Nanobody substitutions against a GntR-type helix-turn-helix domain

The target is an HTH gntR-type domain-containing protein from Pseudomonadota; domains of this family typically bind DNA. The binder is a nanobody of 112 residues, and it was altered step by step, each time from the best version so far, called the parent here. Every pose, contact and change in binding below is a structure prediction model's reasonable guess, and none of it was measured.

Target sequence: MADDKTSEPMGPATASERVYREIKRLLMEEYWPRGTHLHPGKIAEMLSITKSSTAVREALYRLLGEGMVAHMEGRGFYVP

Starting nanobody: EVQLVESGGGLVQAGGSLRLSCVASGITIEGSQLAWYRQPPGNERDWVATILDDDTYYADSVKGRFTVSRDNAKNTLYLQMNSLEPEDTATYYCWDQDNPIWGQGTLVTVSS

The two are predicted to dock like this:
């Protein structure tokens, strides 16, 4: 329970997993209202876990596969 | 501190037009992802439109009738509402995703 200190730099898969967990937490808490666009660059900036928009996109695609976010051509990722 | 203040609401007849304004203070809106939401009486708050840079997005129910825009020099977000219908009656809120706060809202009432 005391092992939550993960501030050190890690590889892309680790960063993507951390981003995934944080976005999922925010979605479950309804931090973003329905319809919110989840732009990878803005998410990376907000979370300060990684500067990699690729890691954020990977996390968002995972959430899309789980039905937690939606995606539409021309609109990108958004909160359903 | 960061504030969003909506204005421009009022009573309008069906088929009419209104322009809503949302003035931001404490932040610069340039580069922010900004949105309009509305809450019809007794209902949940629904997404209406979003703007990020030059990209705009609209809910199907307002597409072609509403236009979101911004004036970075005035630090103001706008919603132009045309061909208003009674179903557009709601309190309209602006939302800054990068500084997740709500304004106080402005009431739009569309009479039949």

Residues are numbered sequentially along each chain, so the nanobody numbers do not follow an antibody scheme. The starting design had no pose the model could commit to. It was a nanobody with a short CDR3, W95 to I101, and no reliable account of which residues met the target. For the first steps, then, the contacts of the original side chains were unknown.

1. The first substitution was D98G, in the middle of CDR3. It replaced an acidic side chain with none at all, and what D98 touched in the parent could not be said. For D98G, the model expected binding to fall. The parent was kept. The variant had no dependable pose either, so contacts cannot explain the result. The certain change is the loss of a negative charge, which may have mattered if a basic residue of the target lay nearby.

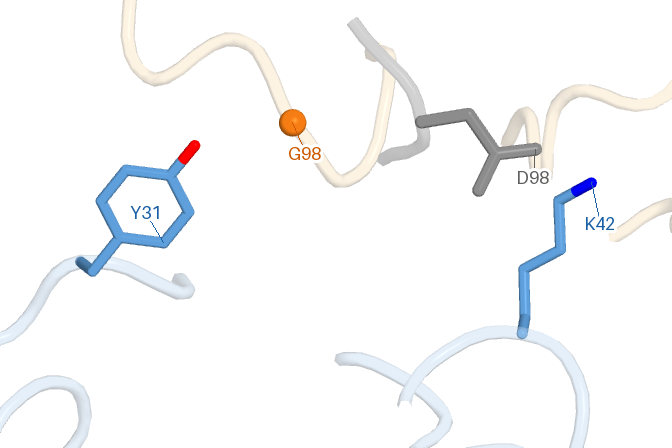
D98G in close-up, with the old side chain in gray, the new one in orange and target residues Y31 and K42 in blue. Throughout, dashed lines are the polar contacts of just the one model drawn; a bond that most other predictions lack is treated as absent in the text.

2. Next came Y57F, in CDR2. This substitution removes a hydroxyl group and leaves the aromatic ring. Again the parent gave no trustworthy contacts for the tyrosine. The takeaway for Y57F was a predicted deterioration in binding, and the parent stayed as it was. F57 could not be placed with confidence, and nothing in the contacts says why so small a change should cost anything.

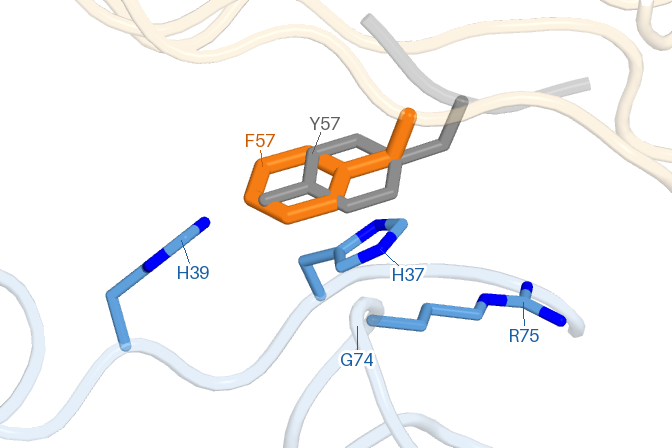
Close-up of Y57F, with target residues H37, H39, G74 and R75.

3. P100N changed a residue near the end of CDR3, exchanging a rigid, nonpolar ring for a flexible, polar side chain. P100 had no contacts that could be read. With P100N made, binding to the target was likely to be far better, by the model's estimate, and N100 was carried forward into a new parent. The nanobody could now be placed, yet N100 itself only grazed Y31 of the target. Its direct contact therefore seems too small to explain the gain; release of the proline's constraint on the loop is a possible reason.

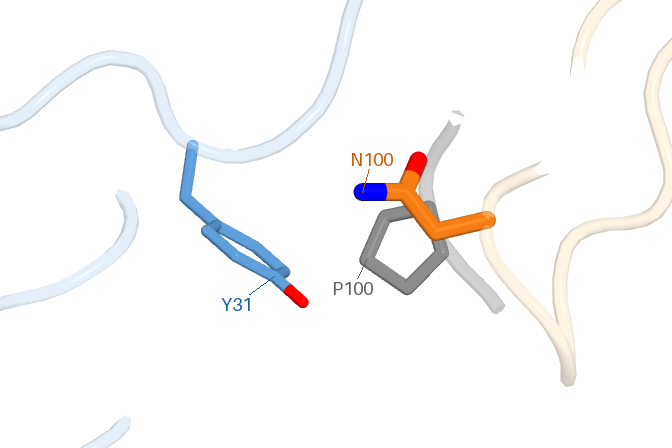
Close-up of P100N, with target residue Y31.

4. The fourth step paired S32D in CDR1 with Q97R in CDR3. In the parent, S32 made only slight contact with K42 of the target, while the side chain of Q97 hydrogen bonded to the backbone of H37. S32D/Q97R, applied to this binder, was predicted to yield a much looser binder of the target, and the parent was retained. Neither new residue could be placed reliably. Losing the glutamine's hydrogen bond may have contributed, but the pair does not show which substitution did the harm.

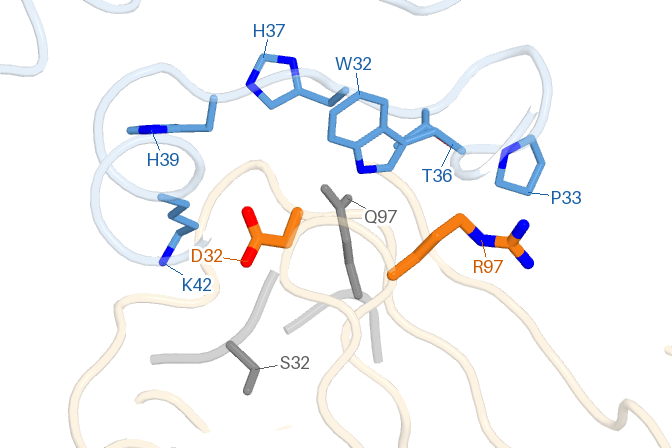
Close-up of S32D and Q97R, with target residues W32, P33, T36, H37, H39 and K42.

5. Y57N/Q97L changed CDR2 and CDR3 together. Y57 of the parent lay against H37, G74 and R75 of the target, and Q97 held its hydrogen bond to the H37 backbone. For Y57N/Q97L, the model expected binding to fall, so the parent did not change. The nanobody shifted on the target. N57 made only light contact with R34, G35 and R75, while L97 settled against P33 and T36. Binder residues Q33 and L52 gained contact with H37, and W47 with P33, but Y37 lost its contacts with P33 and the R34 backbone, and E44 lost its salt bridge to R34. The lost polar and charged contacts may have outweighed the new nonpolar ones; the two substitutions cannot be separated.

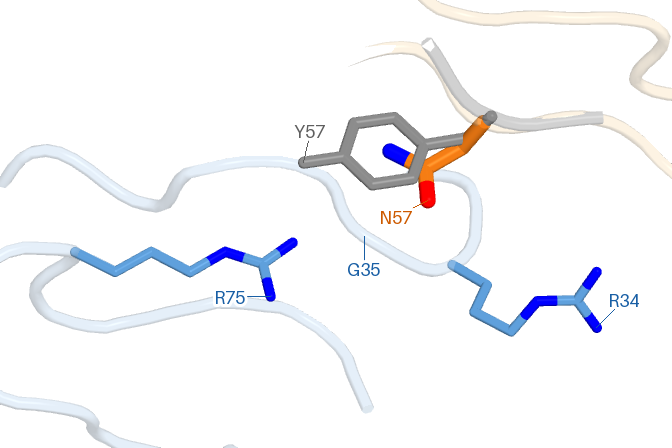
Close-up of Y57N, with the old binder laid onto the new pose and target residues R34, G35 and R75.

6. T50G/Y57F altered two CDR2 positions. T50 rested against H37 in the parent, and Y57 covered H37, G74 and R75. The result for T50G/Y57F was a large predicted deterioration in binding, and the parent stood. The model no longer offered a firm pose for either residue. Glycine removes the whole threonine side chain, so lost contact with H37 is a plausible part of the cost, though the pairing leaves each share unknown.

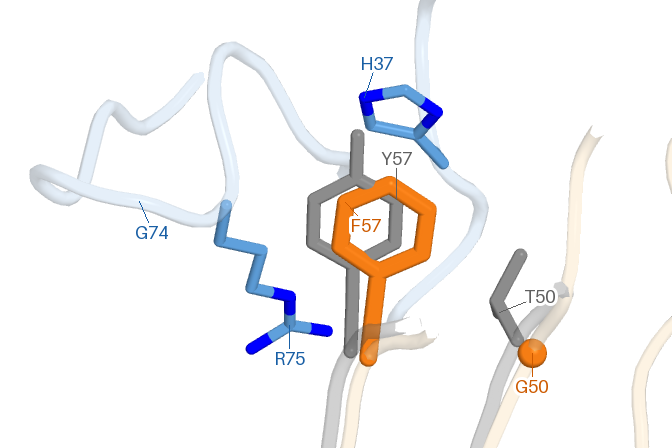
Close-up of T50G and Y57F, with target residues H37, G74 and R75.

7. In Y57G/D98T, the CDR2 tyrosine lost its side chain and the CDR3 aspartate gave way to a neutral residue. Y57 had its contacts with H37, G74 and R75, and D98 both lay against K42 and formed a salt bridge with it. With Y57G/D98T in place, binding was likely to be far poorer, according to the model. The parent was unchanged, and the variant's contacts could not be read with confidence. Threonine cannot replace aspartate's charge opposite a lysine, which is one likely reason, but Y57G may have cost something as well.

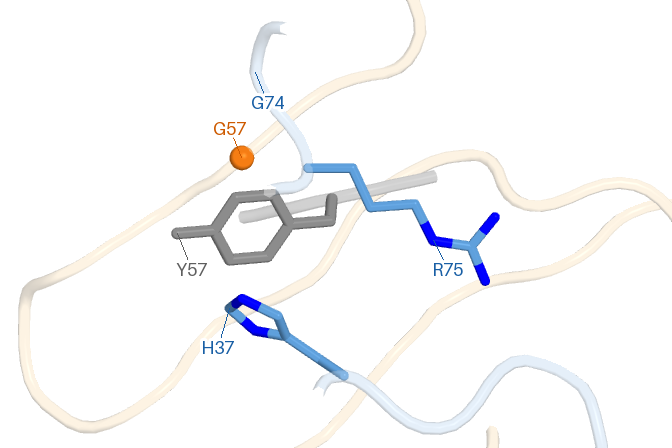
Close-up of Y57G, with target residues H37, G74 and R75.

8. L52V was a modest trim in CDR2, from one aliphatic side chain to a shorter one. L52 packed against H39 and K42 of the target. L52V, applied to this binder, gave a looser binder by prediction, and leucine was kept. V52 retained only a light touch on H39, and the salt bridge between the binder's D46 and the target's R34 disappeared. The shorter side chain probably filled the space beside H39 and K42 less well.

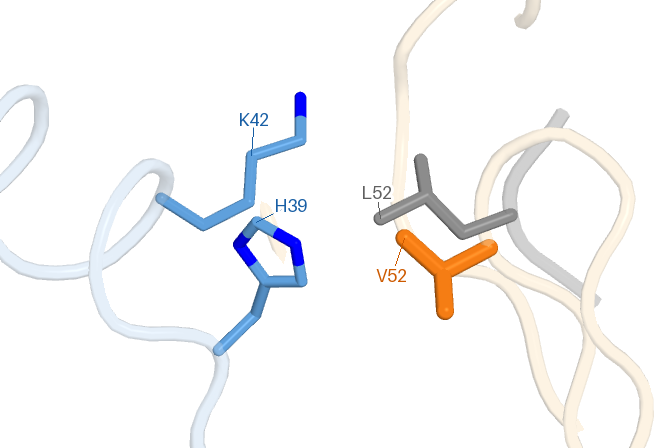
Close-up of L52V, with target residues H39 and K42.

9. G31W put the largest natural side chain at a CDR1 position that had none. The backbone of G31 hydrogen bonded to K42. For G31W, the model expected binding to fall sharply, and the parent was kept. No reliable pose remained from which to read W31's contacts. The bulk of the tryptophan may have been hard to accommodate here, though this cannot be checked against the contacts.

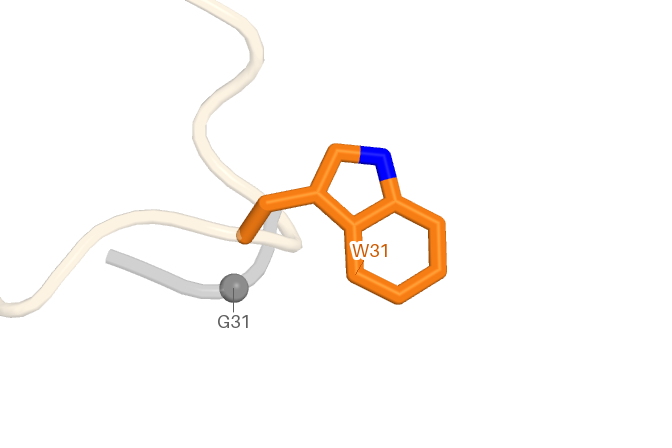
Close-up of G31W, laid onto the earlier design's pose, with no target residue close enough to be drawn.

10. S32Y/L52G enlarged a CDR1 side chain and removed one in CDR2. S32 brushed K42, while L52 packed against H39 and K42. The outcome for S32Y/L52G was a predicted large loss of binding, and the parent went forward unaltered. Neither residue could be placed confidently. Removing the leucine side chain also removes its nonpolar surface, a likely contributor, but the effect of the tyrosine is not isolated.

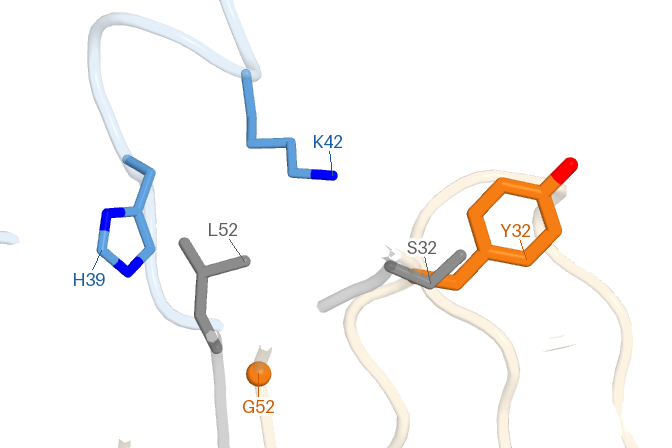
Close-up of S32Y and L52G, with target residues H39 and K42.

11. G31S returned to the CDR1 glycine with a much smaller addition, a single hydroxymethyl group. The contact at stake was again the backbone hydrogen bond to K42. With G31S made, binding was likely to be comparable, in the model's view, and the parent kept its glycine. S31 made the same backbone hydrogen bond to K42. That contact does not depend on the side chain's identity, which may be why so little changed.

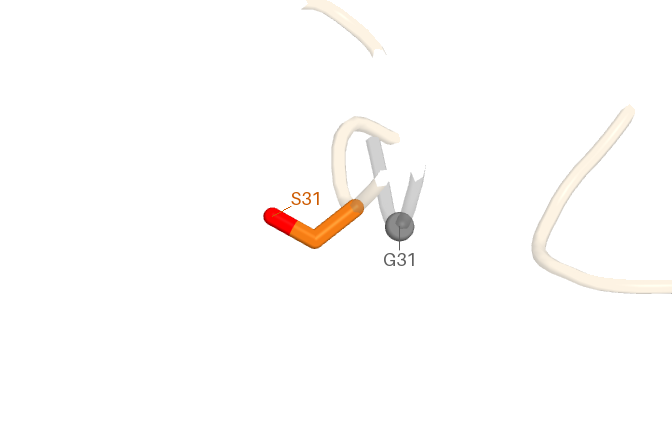
Close-up of G31S, with no target residue close enough to be drawn.

12. Q33E/Y57D introduced two acidic residues, one in CDR1 and one in CDR2. The side chain of Q33 hydrogen bonded to the backbone of H37, and Y57 packed against H37, G74 and R75. Q33E/Y57D was predicted to yield a far looser binder of the target, so neither substitution was taken up. The model had no firm pose for the variant. Exchanging a large aromatic ring for a small charged group would sacrifice nonpolar contact, but Q33E may equally have been responsible.

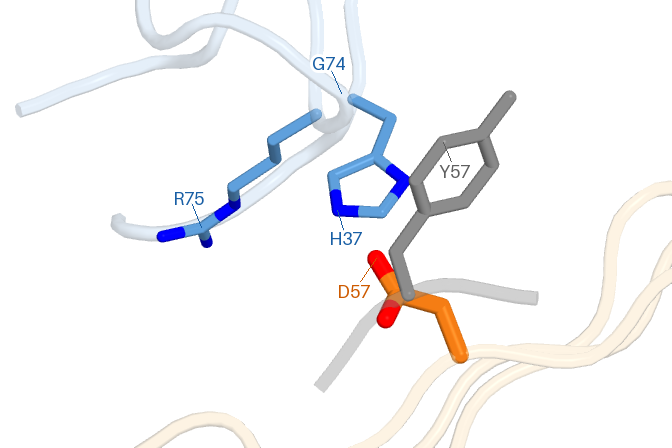
Close-up of Y57D, with target residues H37, G74 and R75.

13. S32R placed a long, positively charged side chain in CDR1, where S32 had only grazed K42. For S32R, the model expected binding to fall, and serine remained in the parent. R32 also made no more than slight contact with K42. Elsewhere, Q97 gained contact with T36 of the target, but the salt bridge from D46 to R34 was lost. Bringing a positive charge near a lysine is a reasonable explanation for the drop.

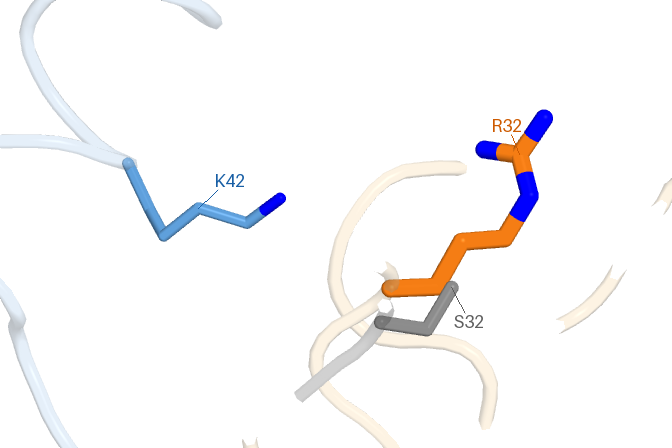
Close-up of S32R, with target residue K42.

14. G31H/S32D changed two neighbors in CDR1. G31 supplied the backbone hydrogen bond to K42, and S32 lightly touched the same lysine. The takeaway for G31H/S32D was improved binding, as predicted, and both substitutions were carried into a new parent. H31 preserved the backbone hydrogen bond, and D32 still only skimmed K42. Not every change looked helpful: E44 and D46 lost their salt bridges to R34, and D98 came close to the like-charged E45. A negative charge near K42 may have helped, but the pair does not show whether H31, D32 or both were responsible.

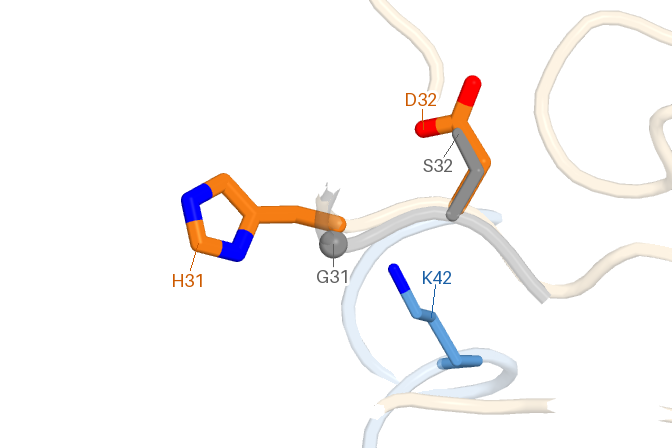
Close-up of G31H and S32D, with target residue K42.

15. Y57I replaced the CDR2 tyrosine with a smaller, branched aliphatic residue. Y57 still lay against H37, G74 and R75 in the parent. If Y57I was made, binding was likely to be better, the model indicated, and I57 entered the parent. The isoleucine kept its contacts with H37 and R75 but not G74, and the binder's W47 lost contact with H37. Fewer contacts do not explain a gain. A compact nonpolar side chain may simply suit this spot.

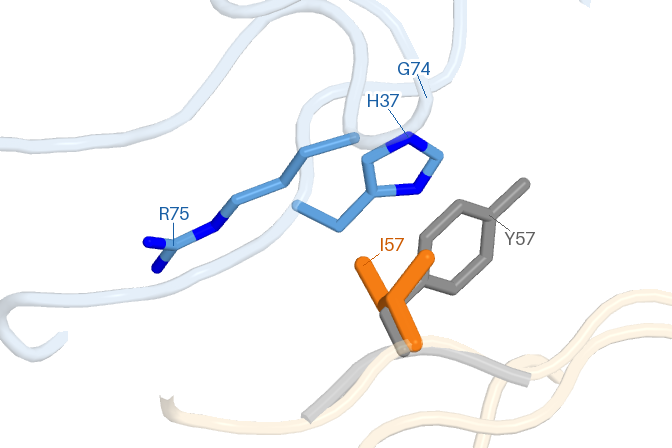
Close-up of Y57I, with target residues H37, G74 and R75.

16. Q33E tested the CDR1 glutamine alone. In the current parent, its side chain hydrogen bonded both to the backbone of H37 and to the H37 side chain. Q33E, applied to this binder, was predicted to give a much looser binder, and glutamine was retained. E33 could not be placed with confidence. Glutamate is nearly the same size but swaps a neutral amide for a charged group, so it probably cannot reproduce the glutamine's hydrogen bonding.

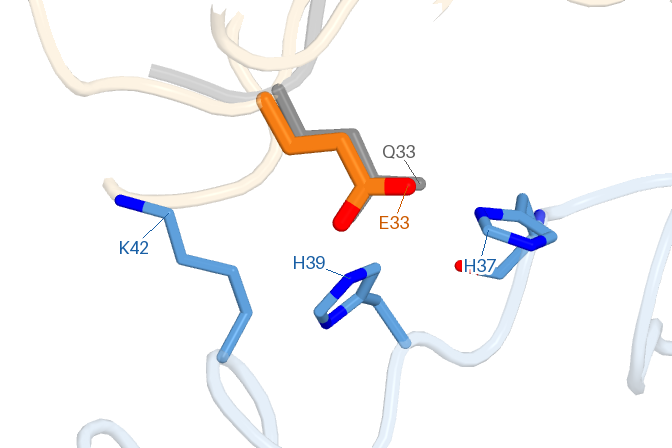
Close-up of Q33E, with target residues H37, H39 and K42.

17. T50Y/L52N worked on CDR2 from two directions, adding an aromatic ring and replacing a nonpolar side chain with a polar one. T50 now made only slight contact with H37; L52 packed against H39 and K42. For T50Y/L52N, the model expected binding to fall steeply, and the parent was kept. Y50 did pack against H37, but N52 merely touched H39. Q33 gained contact with K42 and Q97 with T36, while Q33 lost its hydrogen bond to the H37 backbone, Y37 lost its own to the T36 backbone, and D98 no longer packed on K42. The loss of nonpolar contact at position 52 is a likely factor, not an isolated one.

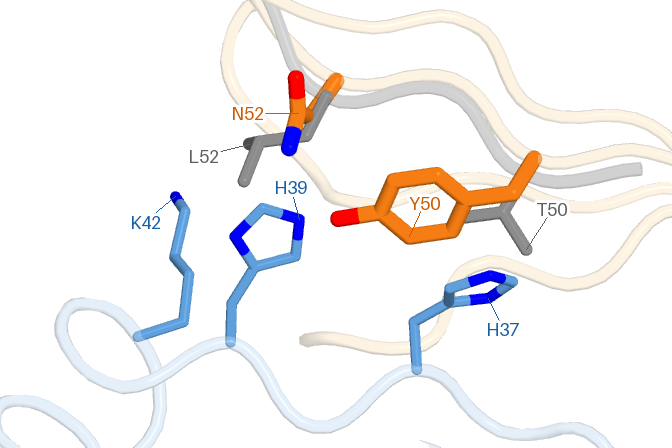
Close-up of T50Y and L52N, with target residues H37, H39 and K42.

18. D98Y exchanged the CDR3 aspartate for a large, neutral aromatic residue. D98 packed against K42 and formed a salt bridge with it, despite lying near the negative charge of E45. The result for D98Y was a large predicted deterioration in binding, and the parent was unchanged. No dependable pose was found for Y98. The ring cannot supply the negative charge that paired with K42, which probably accounts for at least part of the loss.

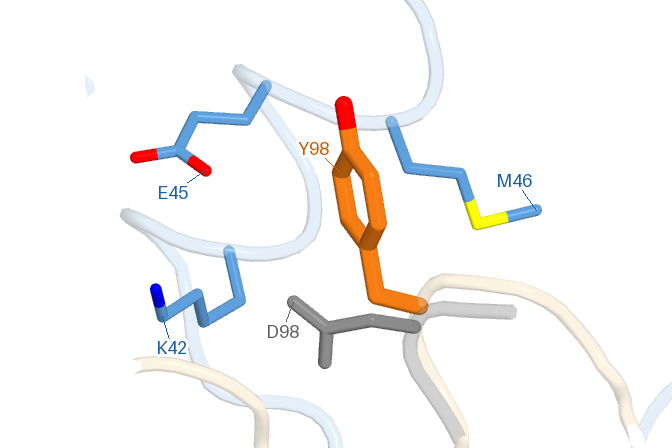
Close-up of D98Y, with target residues K42, E45 and M46.

19. D98N kept almost the same size and shape at that position but removed the charge. The parent's D98 had the same contacts as before: packing and a salt bridge with K42, and an unfavorable closeness to E45. With D98N made, binding was likely to be far poorer, the model suggested, and aspartate stayed. N98 made only light contact with K42 and E45. Since size hardly changed, the lost charge is the most probable reason, even though it also relieved the repulsion from E45.

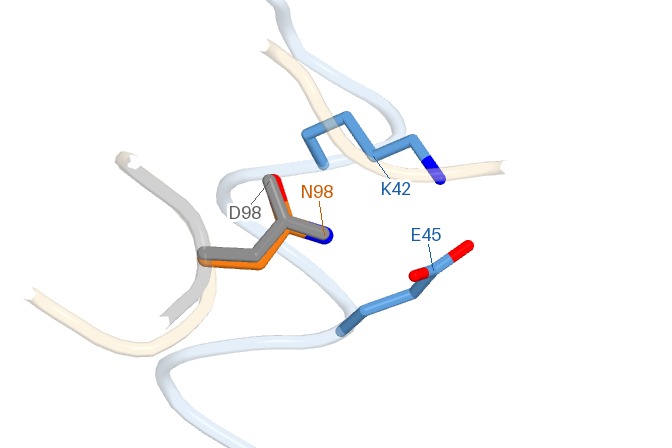
Close-up of D98N, with target residues K42 and E45.

The overall best was therefore the parent left by step 15. It carries G31H, S32D, Y57I and P100N, and its predicted binding was far better than that of the starting design. The model's confidence in its interface was moderate.

Final nanobody: EVQLVESGGGLVQAGGSLRLSCVASGITIEHDQLAWYRQPPGNERDWVATILDDDTIYADSVKGRFTVSRDNAKNTLYLQMNSLEPEDTATYYCWDQDNNIWGQGTLVTVSS

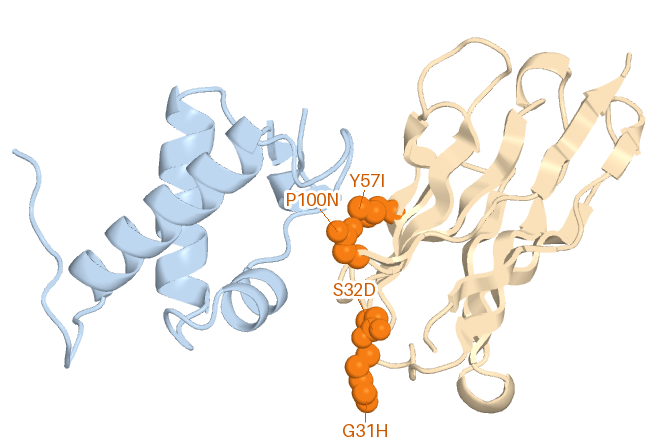
The whole final complex, with the target in pale blue, the binder in pale orange and the side chains that differ from the start as orange spheres.

What this target wants from a binder, as far as the predictions go, is a negative charge facing K42, a neutral hydrogen-bonding side chain at H37, and nonpolar surface over the nearby loop. At position 98 they favor aspartate: every replacement ranked lower, and asparagine points to charge as the key feature. At 33 they favor glutamine; glutamate was costly even alone. Glutamine at 97 also bonds to the H37 backbone, but its replacements were tried only in pairs, so its importance is less certain.

Position 52 favors leucine against H39 and K42. Valine alone was worse, and glycine and asparagine fared badly in pairs. Position 57 favors isoleucine over tyrosine; phenylalanine was worse in the unplaced starting design, so greasiness alone is not the rule. Threonine at 50 was changed only in pairs, leaving its role open.

In CDR1, position 31 tolerated serine and accepted histidine alongside S32D, but tryptophan is best avoided. At 32, arginine near K42 was unfavorable; aspartate appeared in both a successful and an unsuccessful pair, so its own value is unsettled. Asparagine at 100 is preferred to proline, for reasons its slight contact does not reveal.

The framework contributes too. In the final pose Y37 and W102 pack against P33, as does W95 of CDR3, which also meets T36; W47 covers G35 and R75, and D46 pairs with R34. None of these residues was varied, so keeping them is a cautious choice, not a tested lesson.